# Designing a minibinder for a RelE/ParE family toxin

The target is a type II toxin-antitoxin system toxin of the RelE/ParE family, from the Parcubacteria group, and the sequence shown may be one domain of it.

Target sequence: MFEISFDSRALKDLQTIPRQSALLLSKVLAIMEGNPFAPELRVKKLEDPLVGYRVRKGDYRILFEVVGKKVFVYAIRHRKDAYR

The site runs from the target's strand at I4 to F6 along a helix bearing L11, L14 and Q15, through a loop at I17 and P18, and into a helix spanning R19 to E33. The binder has 94 residues and faces this site with a sheet and its loops.

Starting binder: MEEVRRLAEEVLEEFSLKAKSMTVEQDGRKITANVLVRNPDIFMVMGFELEGGTIKITAFVLQEETGEDRRAKFEVPFEEAKEKLIEKLREMLQ

Backbone model:
């Protein structure tokens, strides 16, 4: 099992997301605890020099890193933030 | 940094909850802690930022079965934090 933790920035992101997105996030985290790279998550690796991965669920992206058995969620961003 | 960890632990114990993960960091004069509680019934996350005797606290509680959530954010003197947070969580965890 993987241990999930949140960066302070991701905690602040969580305060602002819609309820439906929060529920989807909870389900993604449950899958990540078993395997952060489970096929149903359709994880994409961020390109160098960036470190980490992203999962897209609905209108939001979950950015995380994996070190050993720990998953570190460092951002939860609306997909449109990259364009505006 | 131990005082923020103890605060989080004492508050969780009041509700018979255990942290799935807890991180506590110090960056200069600021102490931050991030606490995750996950079980079949709830998904809860708390954030703590202590600086200059004042603590900023955020809480997010999602009821897994219904998908309903409650959110709180407040700032109080550190000596008032435990009582205030317990009060808020009683409302949020009903």
């Amino acid at each position: 099992m993987f241990e999930i933790s949140f960066d302070s920035r991701a905690l602040k992101d969580l305060q602002t997301i819609p309820r439906q997105s929060a529920l989807l996030l909870s389900k993604v985290l449950a899958i990540m605890e078993g395997n952060p790279f489970a096929p149903e998550l359709r994880v994409k690796k961020l390109e160098d020099p960036l470190v980490g991965y992203r999962v897209r669920k609905g209108d939001y992206r979950i950015l995380f890193e994996v070190v050993g058995k720990k998953v570190f969620v460092y951002a939860i961003r609306h997909r449109k933030d990259a364009y505006r | 940094m131990e005082e923020v960890r103890r605060l989080a632990e004492e508050v969780l114990e009041e509700f018979s909850l255990k942290a799935k993960s807890m991180t506590v960091e110090q960056d200069g004069r600021k102490i931050t802690a991030n606490v995750l509680v996950r079980n079949p019934d709830i998904f809860m996350v708390m954030g703590f930022e202590l600086e200059g005797g004042t603590i900023k606290i955020t809480a997010f509680v999602l009821q897994e079965e219904t998908g309903e959530d409650r959110r709180a954010k407040f700032e109080v003197p550190f000596e008032e934090a435990k009582e205030k947070l317990i009060e808020k969580l009683r409302e949020m965890l009903q």

All structures and outcomes here are computed, and no experiment supports them. Every mutation is in the binder, and each design is made from and compared with the working design, the best one so far.

## The sheet facing the target's helices

What does F60→R do on strand 4? The design ranks better and becomes the working design. Phenylalanine lay against target L14 and A22, whereas arginine hydrogen-bonds to the backbone of target L14 and I17 and rests on Q15. Backbone carbonyls at a helix end often lack partners, which may explain why a hydrogen-bond donor suits this spot. The binder also shifts, giving up contacts with the target's strand and gaining others at S8 and K12.

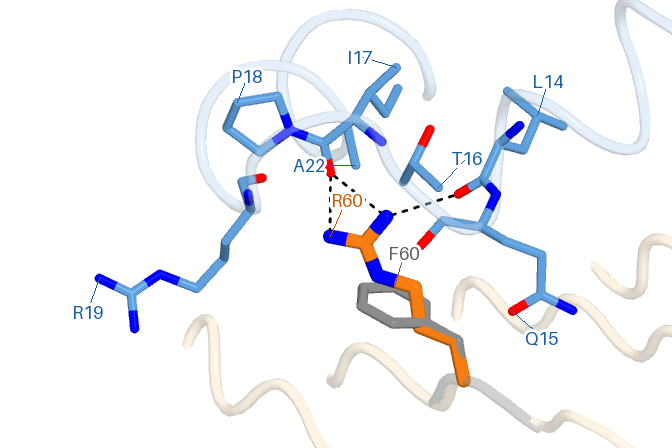
F60→R near target L14, Q15 and I17, with the old binder laid onto the new pose, the old side chain gray, the new one orange and target residues blue. The close-ups each come from a single predicted structure, whose polar contacts are dashed; the discussion ignores those that don't recur across predictions.

How do E25→N on strand 1 and R60→M fare together? Predicted binding is much weaker, and no reliable pose emerges. Binder E25 had hydrogen-bonded to target S8, and methionine cannot supply arginine's bonds to the target backbone. Either change could be responsible.

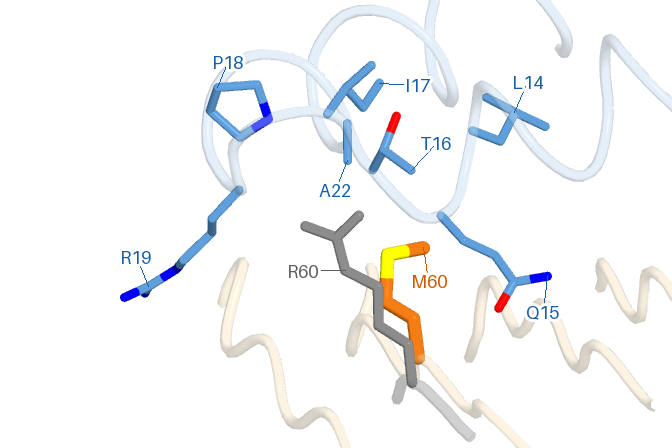
R60→M beside target L14, Q15, I17 and A22.

What follows from R38→L on strand 2 with Q63→L on strand 4? The ranking is essentially unchanged, so neither is kept. Leucine 38 still lies against target S26 and L29 but lacks arginine's salt bridge to E33, which suggests that bridge is dispensable. Position 63 goes from grazing target L23 to having no consistent contact.

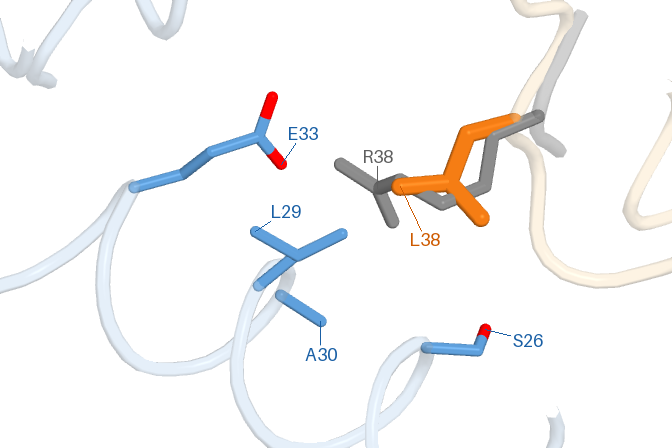
R38→L beside target S26, L29, A30 and E33.

What is the effect of L62→F on strand 4? It is predicted to diminish binding sharply. Leucine fitted against target R19, A22 and L23, while phenylalanine keeps only R19 and A22. Farther away, binder N34 loses target K12 and binder L36 loses target L14. The rigid ring may be too bulky to let the sheet settle.

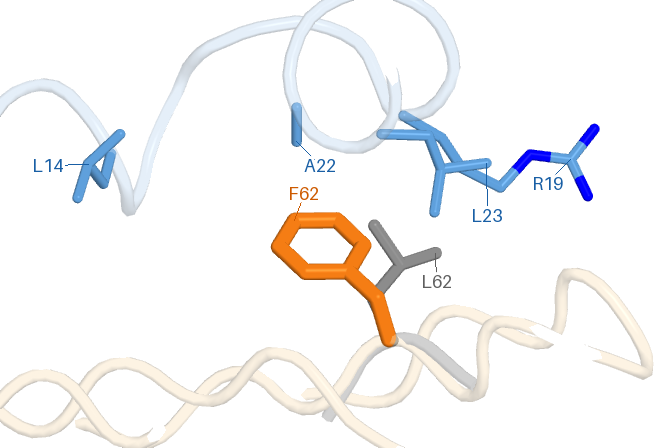
L62→F beside target L14, R19, A22 and L23.

## The loop before strand 1 and the face of strand 3

What happens with S21→H in the loop? Predicted binding holds level, and serine stays. Serine only brushed target S5, F6 and L11, whereas histidine hydrogen-bonds to the backbone of target I4 and leans on I4 and F6. Extra contacts at this edge do not necessarily improve a design.

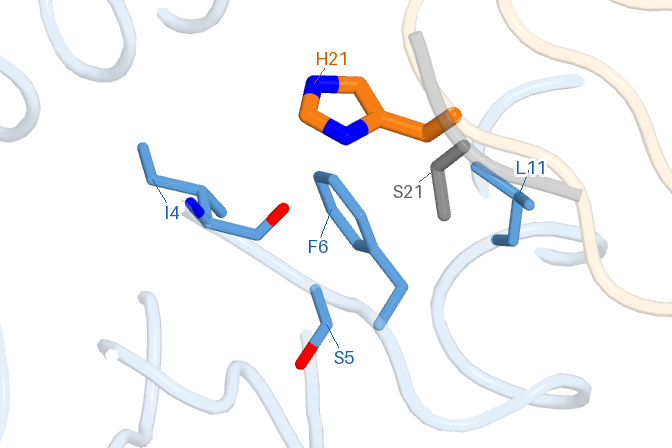
S21→H beside target I4, S5, F6 and L11.

How does F43→H on strand 3 do alongside R60→M? The pair is computed to be strongly unfavorable, leaving the binder's placement uncertain. Phenylalanine had covered target L14 and S26, and histidine is smaller and more polar. Because arginine's backbone hydrogen bonds are removed too, the histidine cannot be judged alone.

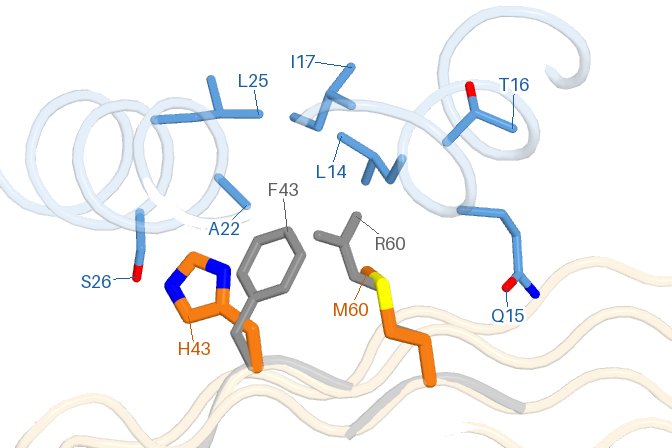
R60→M and F43→H near target L14, Q15, I17 and S26, with the variant laid onto the earlier design's pose.

What does K20→I do in the loop? The design ranks about the same and is set aside. Lysine's salt bridge with target E33 gives way to a faint touch on I4. Meanwhile binder S21 gains a hydrogen bond to the backbone of target F6, and binder R38 reaches target A30. These gains may offset the lost bridge, or the bridge may contribute little.

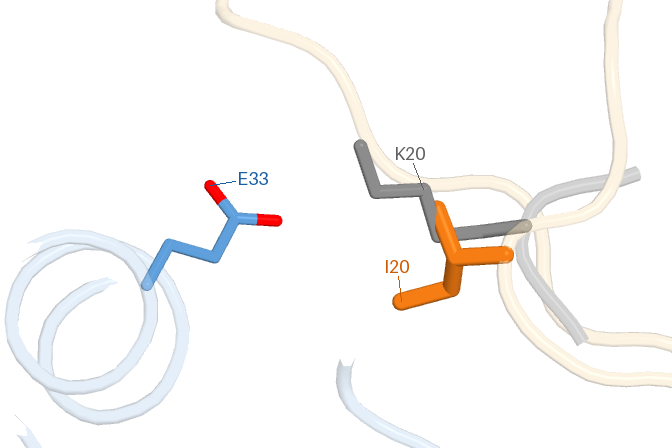
K20→I with target E33.

How does V45→N on strand 3 turn out? It ranks far worse. Valine sat against target L14 and Q15, and asparagine retains only Q15. Binder L36 also loses target L14 and binder R60 stops resting on target Q15, although binder T58 gains a hydrogen bond to that glutamine. A polar amide probably disrupts the nonpolar cluster around target L14.

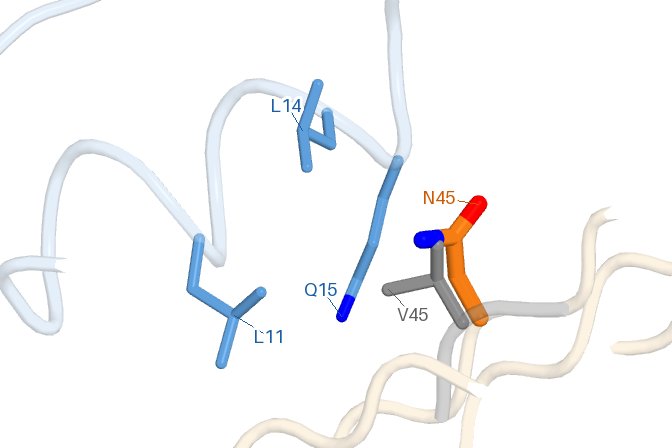
V45→N beside target L11, L14 and Q15.

## Across the strands

What comes of E25→L with D69→V on strand 5? Predicted binding falls steeply, and the complex has no dependable arrangement. Binder E25 had hydrogen-bonded to target S8, and binder D69 lay against target R19. Both mutations put nonpolar groups where acids faced polar partners, a plausible cost that cannot be divided between them.

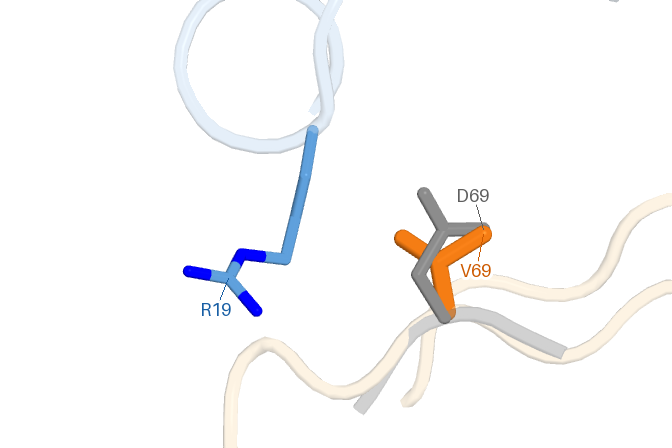
D69→V near target R19, with the variant laid onto the earlier design's pose.

How do N34→D on strand 2 and T58→Y on strand 4 compare with the working design? Together they rank worse. Aspartate stays against target L11 and turns the contact with K12 into a salt bridge. Threonine had bonded to target Q15 through its own backbone, whereas tyrosine bonds to that residue's backbone and still rests on it. The contacts look reasonable and do not explain the decline.

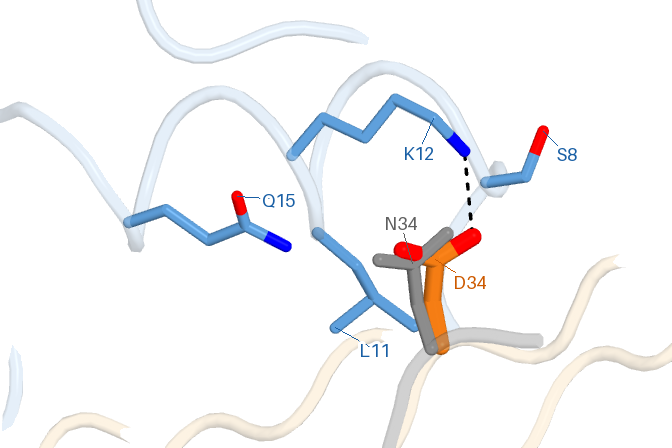
N34→D beside target S8, L11, K12 and Q15.

What about L36→D on strand 2 with M46→K on strand 3? This combination is predicted to diminish binding greatly, with no trustworthy pose. Leucine had nestled among target F6, L11 and L14, while methionine only skimmed Q15. Burying a charge in that hydrophobic patch is the likelier problem, though neither mutation is tested alone.

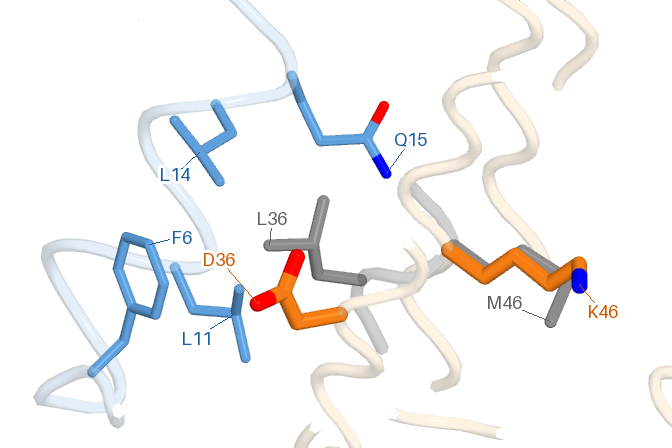
L36→D and M46→K near target F6, L11, L14 and Q15, with the variant laid onto the earlier design's pose.

What changes with R38→K and, in a loop, E64→Q? The ranking hardly moves, and the working design stands. Lysine keeps the contacts with target S26 and L29 without bridging to E33, and glutamine preserves glutamate's hydrogen bond to S26. Neither that bridge nor the negative charge at 64 appears essential.

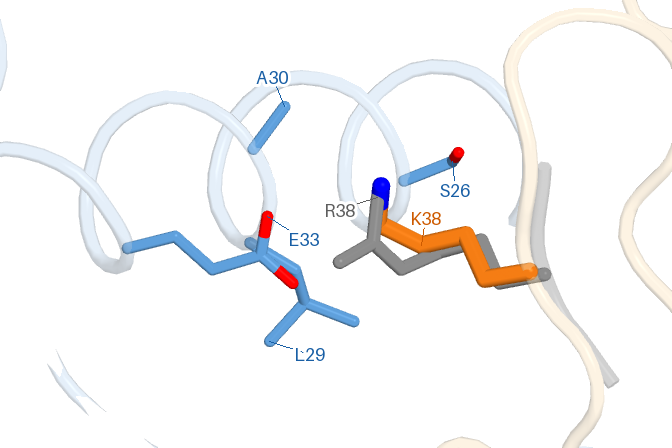
R38→K beside target S26, L29, A30 and E33.

How does R60→F fare with D69→S? Predicted binding is far weaker. Phenylalanine loses the backbone hydrogen bonds and makes only glancing contact with target L14, Q15 and A22, while serine has no steady hold on R19. The binder slides back toward the target's E3 and I4, shedding contacts at S8 and K12. This largely undoes the shift seen with F60→R, suggesting that arginine helps set the pose.

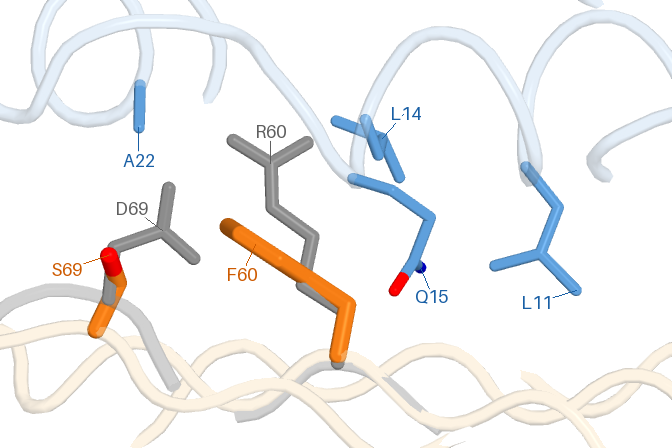
R60→F and D69→S with target L11, L14, Q15 and A22, the old binder laid onto the new pose.

## The flanking loops and the strands between them

What results from E64→K with R71→I on strand 5? The design ranks much worse. Lysine still hydrogen-bonds to target S26, but isoleucine cannot replace arginine's bond to the backbone of Q15, and binder T58 loses its backbone bond to that same residue. Weaker anchoring at target Q15 is a plausible cause, although the charge reversal at 64 may also matter.

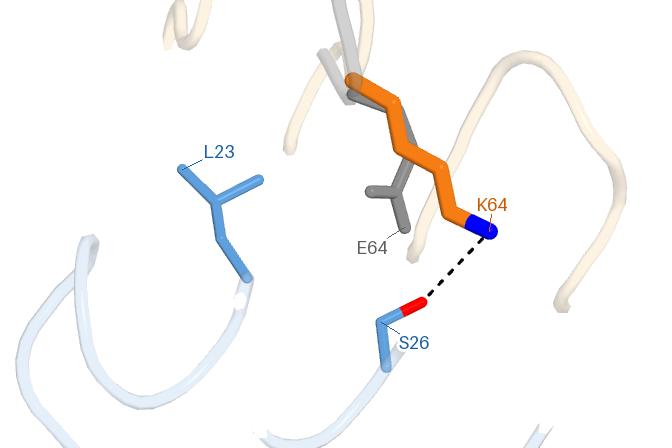
E64→K beside target L23 and S26.

What do T23→S in the loop and R60→K do together? They are computed to be highly unfavorable. Serine keeps threonine's contact with target S8. Lysine still bonds to the backbone of target L14 and I17 but no longer rests on Q15. Binder R71 loses its bond to that glutamine, and binder T58 trades its backbone bond for a side-chain one. Arginine's broad, flat tip may organize this network in a way lysine cannot, though the serine could share responsibility.

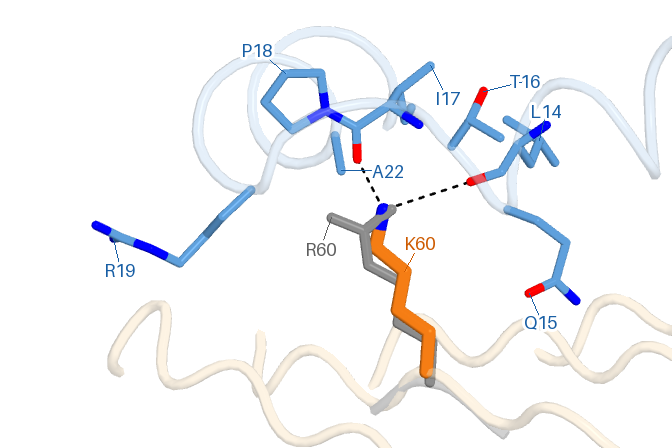
R60→K beside target L14, Q15, I17 and A22.

How does E64→Y do alone? It makes predicted binding much weaker. Glutamate's hydrogen bond to target S26 is replaced by tyrosine lying against L23. The ring may be too large for this spot, but the contacts alone do not establish why the drop is so great.

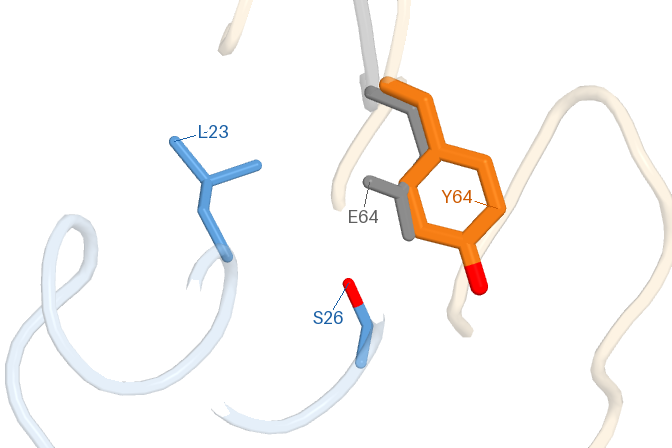
E64→Y beside target L23 and S26.

What is the outcome of R38→M with E64→I? The pair is predicted to boost binding, and both mutations enter the working design. Methionine keeps the contacts with target S26 and L29 without the E33 salt bridge. Isoleucine gives up the S26 hydrogen bond and only grazes L23 and S26, while binder S21 gains a bond to the backbone of target F6. Moderately sized nonpolar groups may suit this partly hydrophobic helix face, though neither mutation can be credited alone. Losing the S26 bond therefore seems insufficient to explain the tyrosine result.

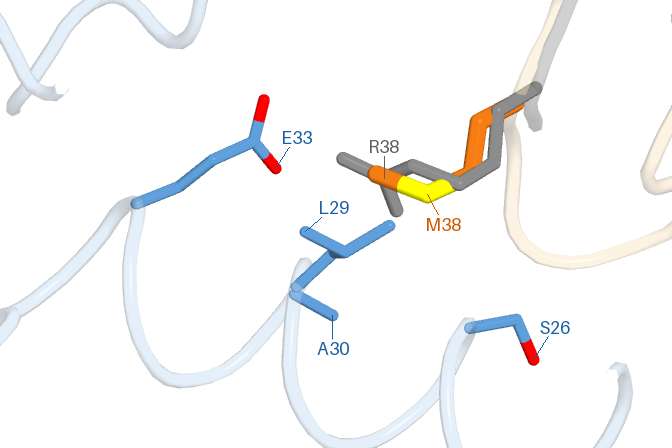
R38→M beside target S26, L29, A30 and E33.

Where do T23→P and Q63→R leave the design? It ranks better, and both are carried forward. Proline extends threonine's contact with target S8 to include L11, and may stiffen the loop. Arginine, like glutamine, just brushes target L23. Elsewhere binder M38 reaches target E33 and binder F43 reaches target L29, while binder L36 loses target L14. The contacts point toward proline as the contributor, but its effect is not isolated.

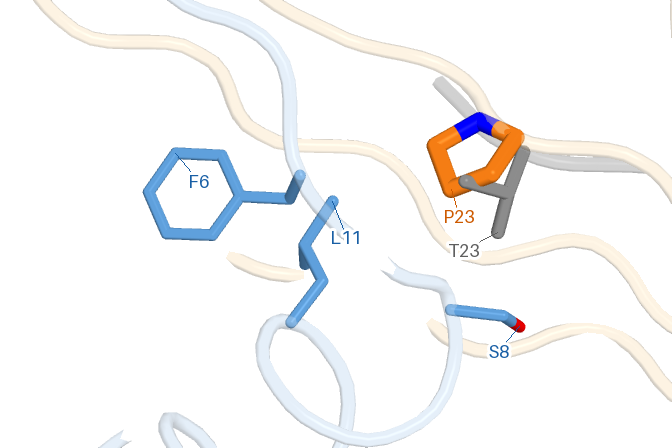
T23→P beside target F6, S8 and L11.

What happens when M38→R and R60→F restore two starting residues? Predicted binding is considerably weaker, so neither is kept. Arginine 38 regains the salt bridge with target E33 and touches A30, but leaves L29. Phenylalanine lies against target L14 and A22 in place of hydrogen bonds to the backbone of L14, Q15 and I17. Binder K20 also loses its bridge to target E33, and binder S21 its bond to target F6. Earlier results make position 60 the main suspect.

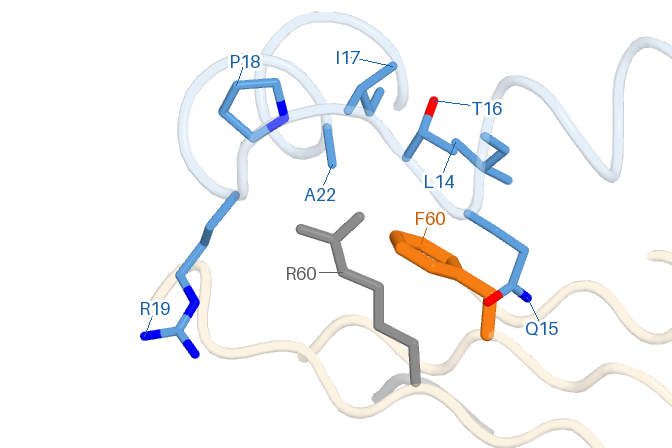
R60→F beside target L14, Q15, I17 and A22.

## The complete interface

The best design overall carries T23→P, R38→M, F60→R, Q63→R and E64→I. It ranks far better than the start, and its interface is predicted with confidence.

Final binder: MEEVRRLAEEVLEEFSLKAKSMPVEQDGRKITANVLVMNPDIFMVMGFELEGGTIKITARVLRIETGEDRRAKFEVPFEEAKEKLIEKLREMLQ

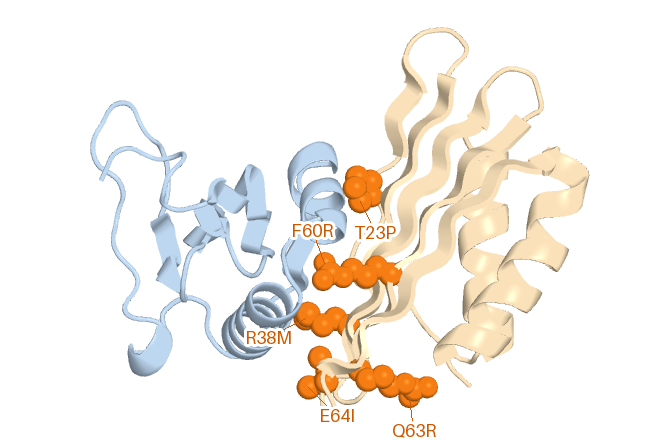
The whole final complex, with the target pale blue, the binder pale orange and side chains that differ from the start as orange spheres.

The predictions favor a polar anchor at the helix end formed by target L14, Q15 and I17. Arginine at binder position 60 supplies it, supported by T58 and R71 bonding to target Q15. Every design that replaces this arginine ranks far worse, although each also carries a second mutation.

Around that anchor, the predictions favor well-fitted hydrophobic side chains: binder L36 against target F6 and L11, binder F43 and V45 over target L14, and binder L62 against target R19, A22 and L23. At the rim they favor methionine 38 with isoleucine 64, and proline 23 with arginine 63, each supported only as a pair. Binder E25 near target S8 and binder D69 near target R19 seem worth keeping, though their separate contributions are unknown.

The changes to avoid, according to these predictions, are polar or charged groups in the hydrophobic cluster and aromatic rings at binder positions 62 and 64. Salt bridges to target E33 appear optional, and an added contact is no guarantee of stronger predicted binding.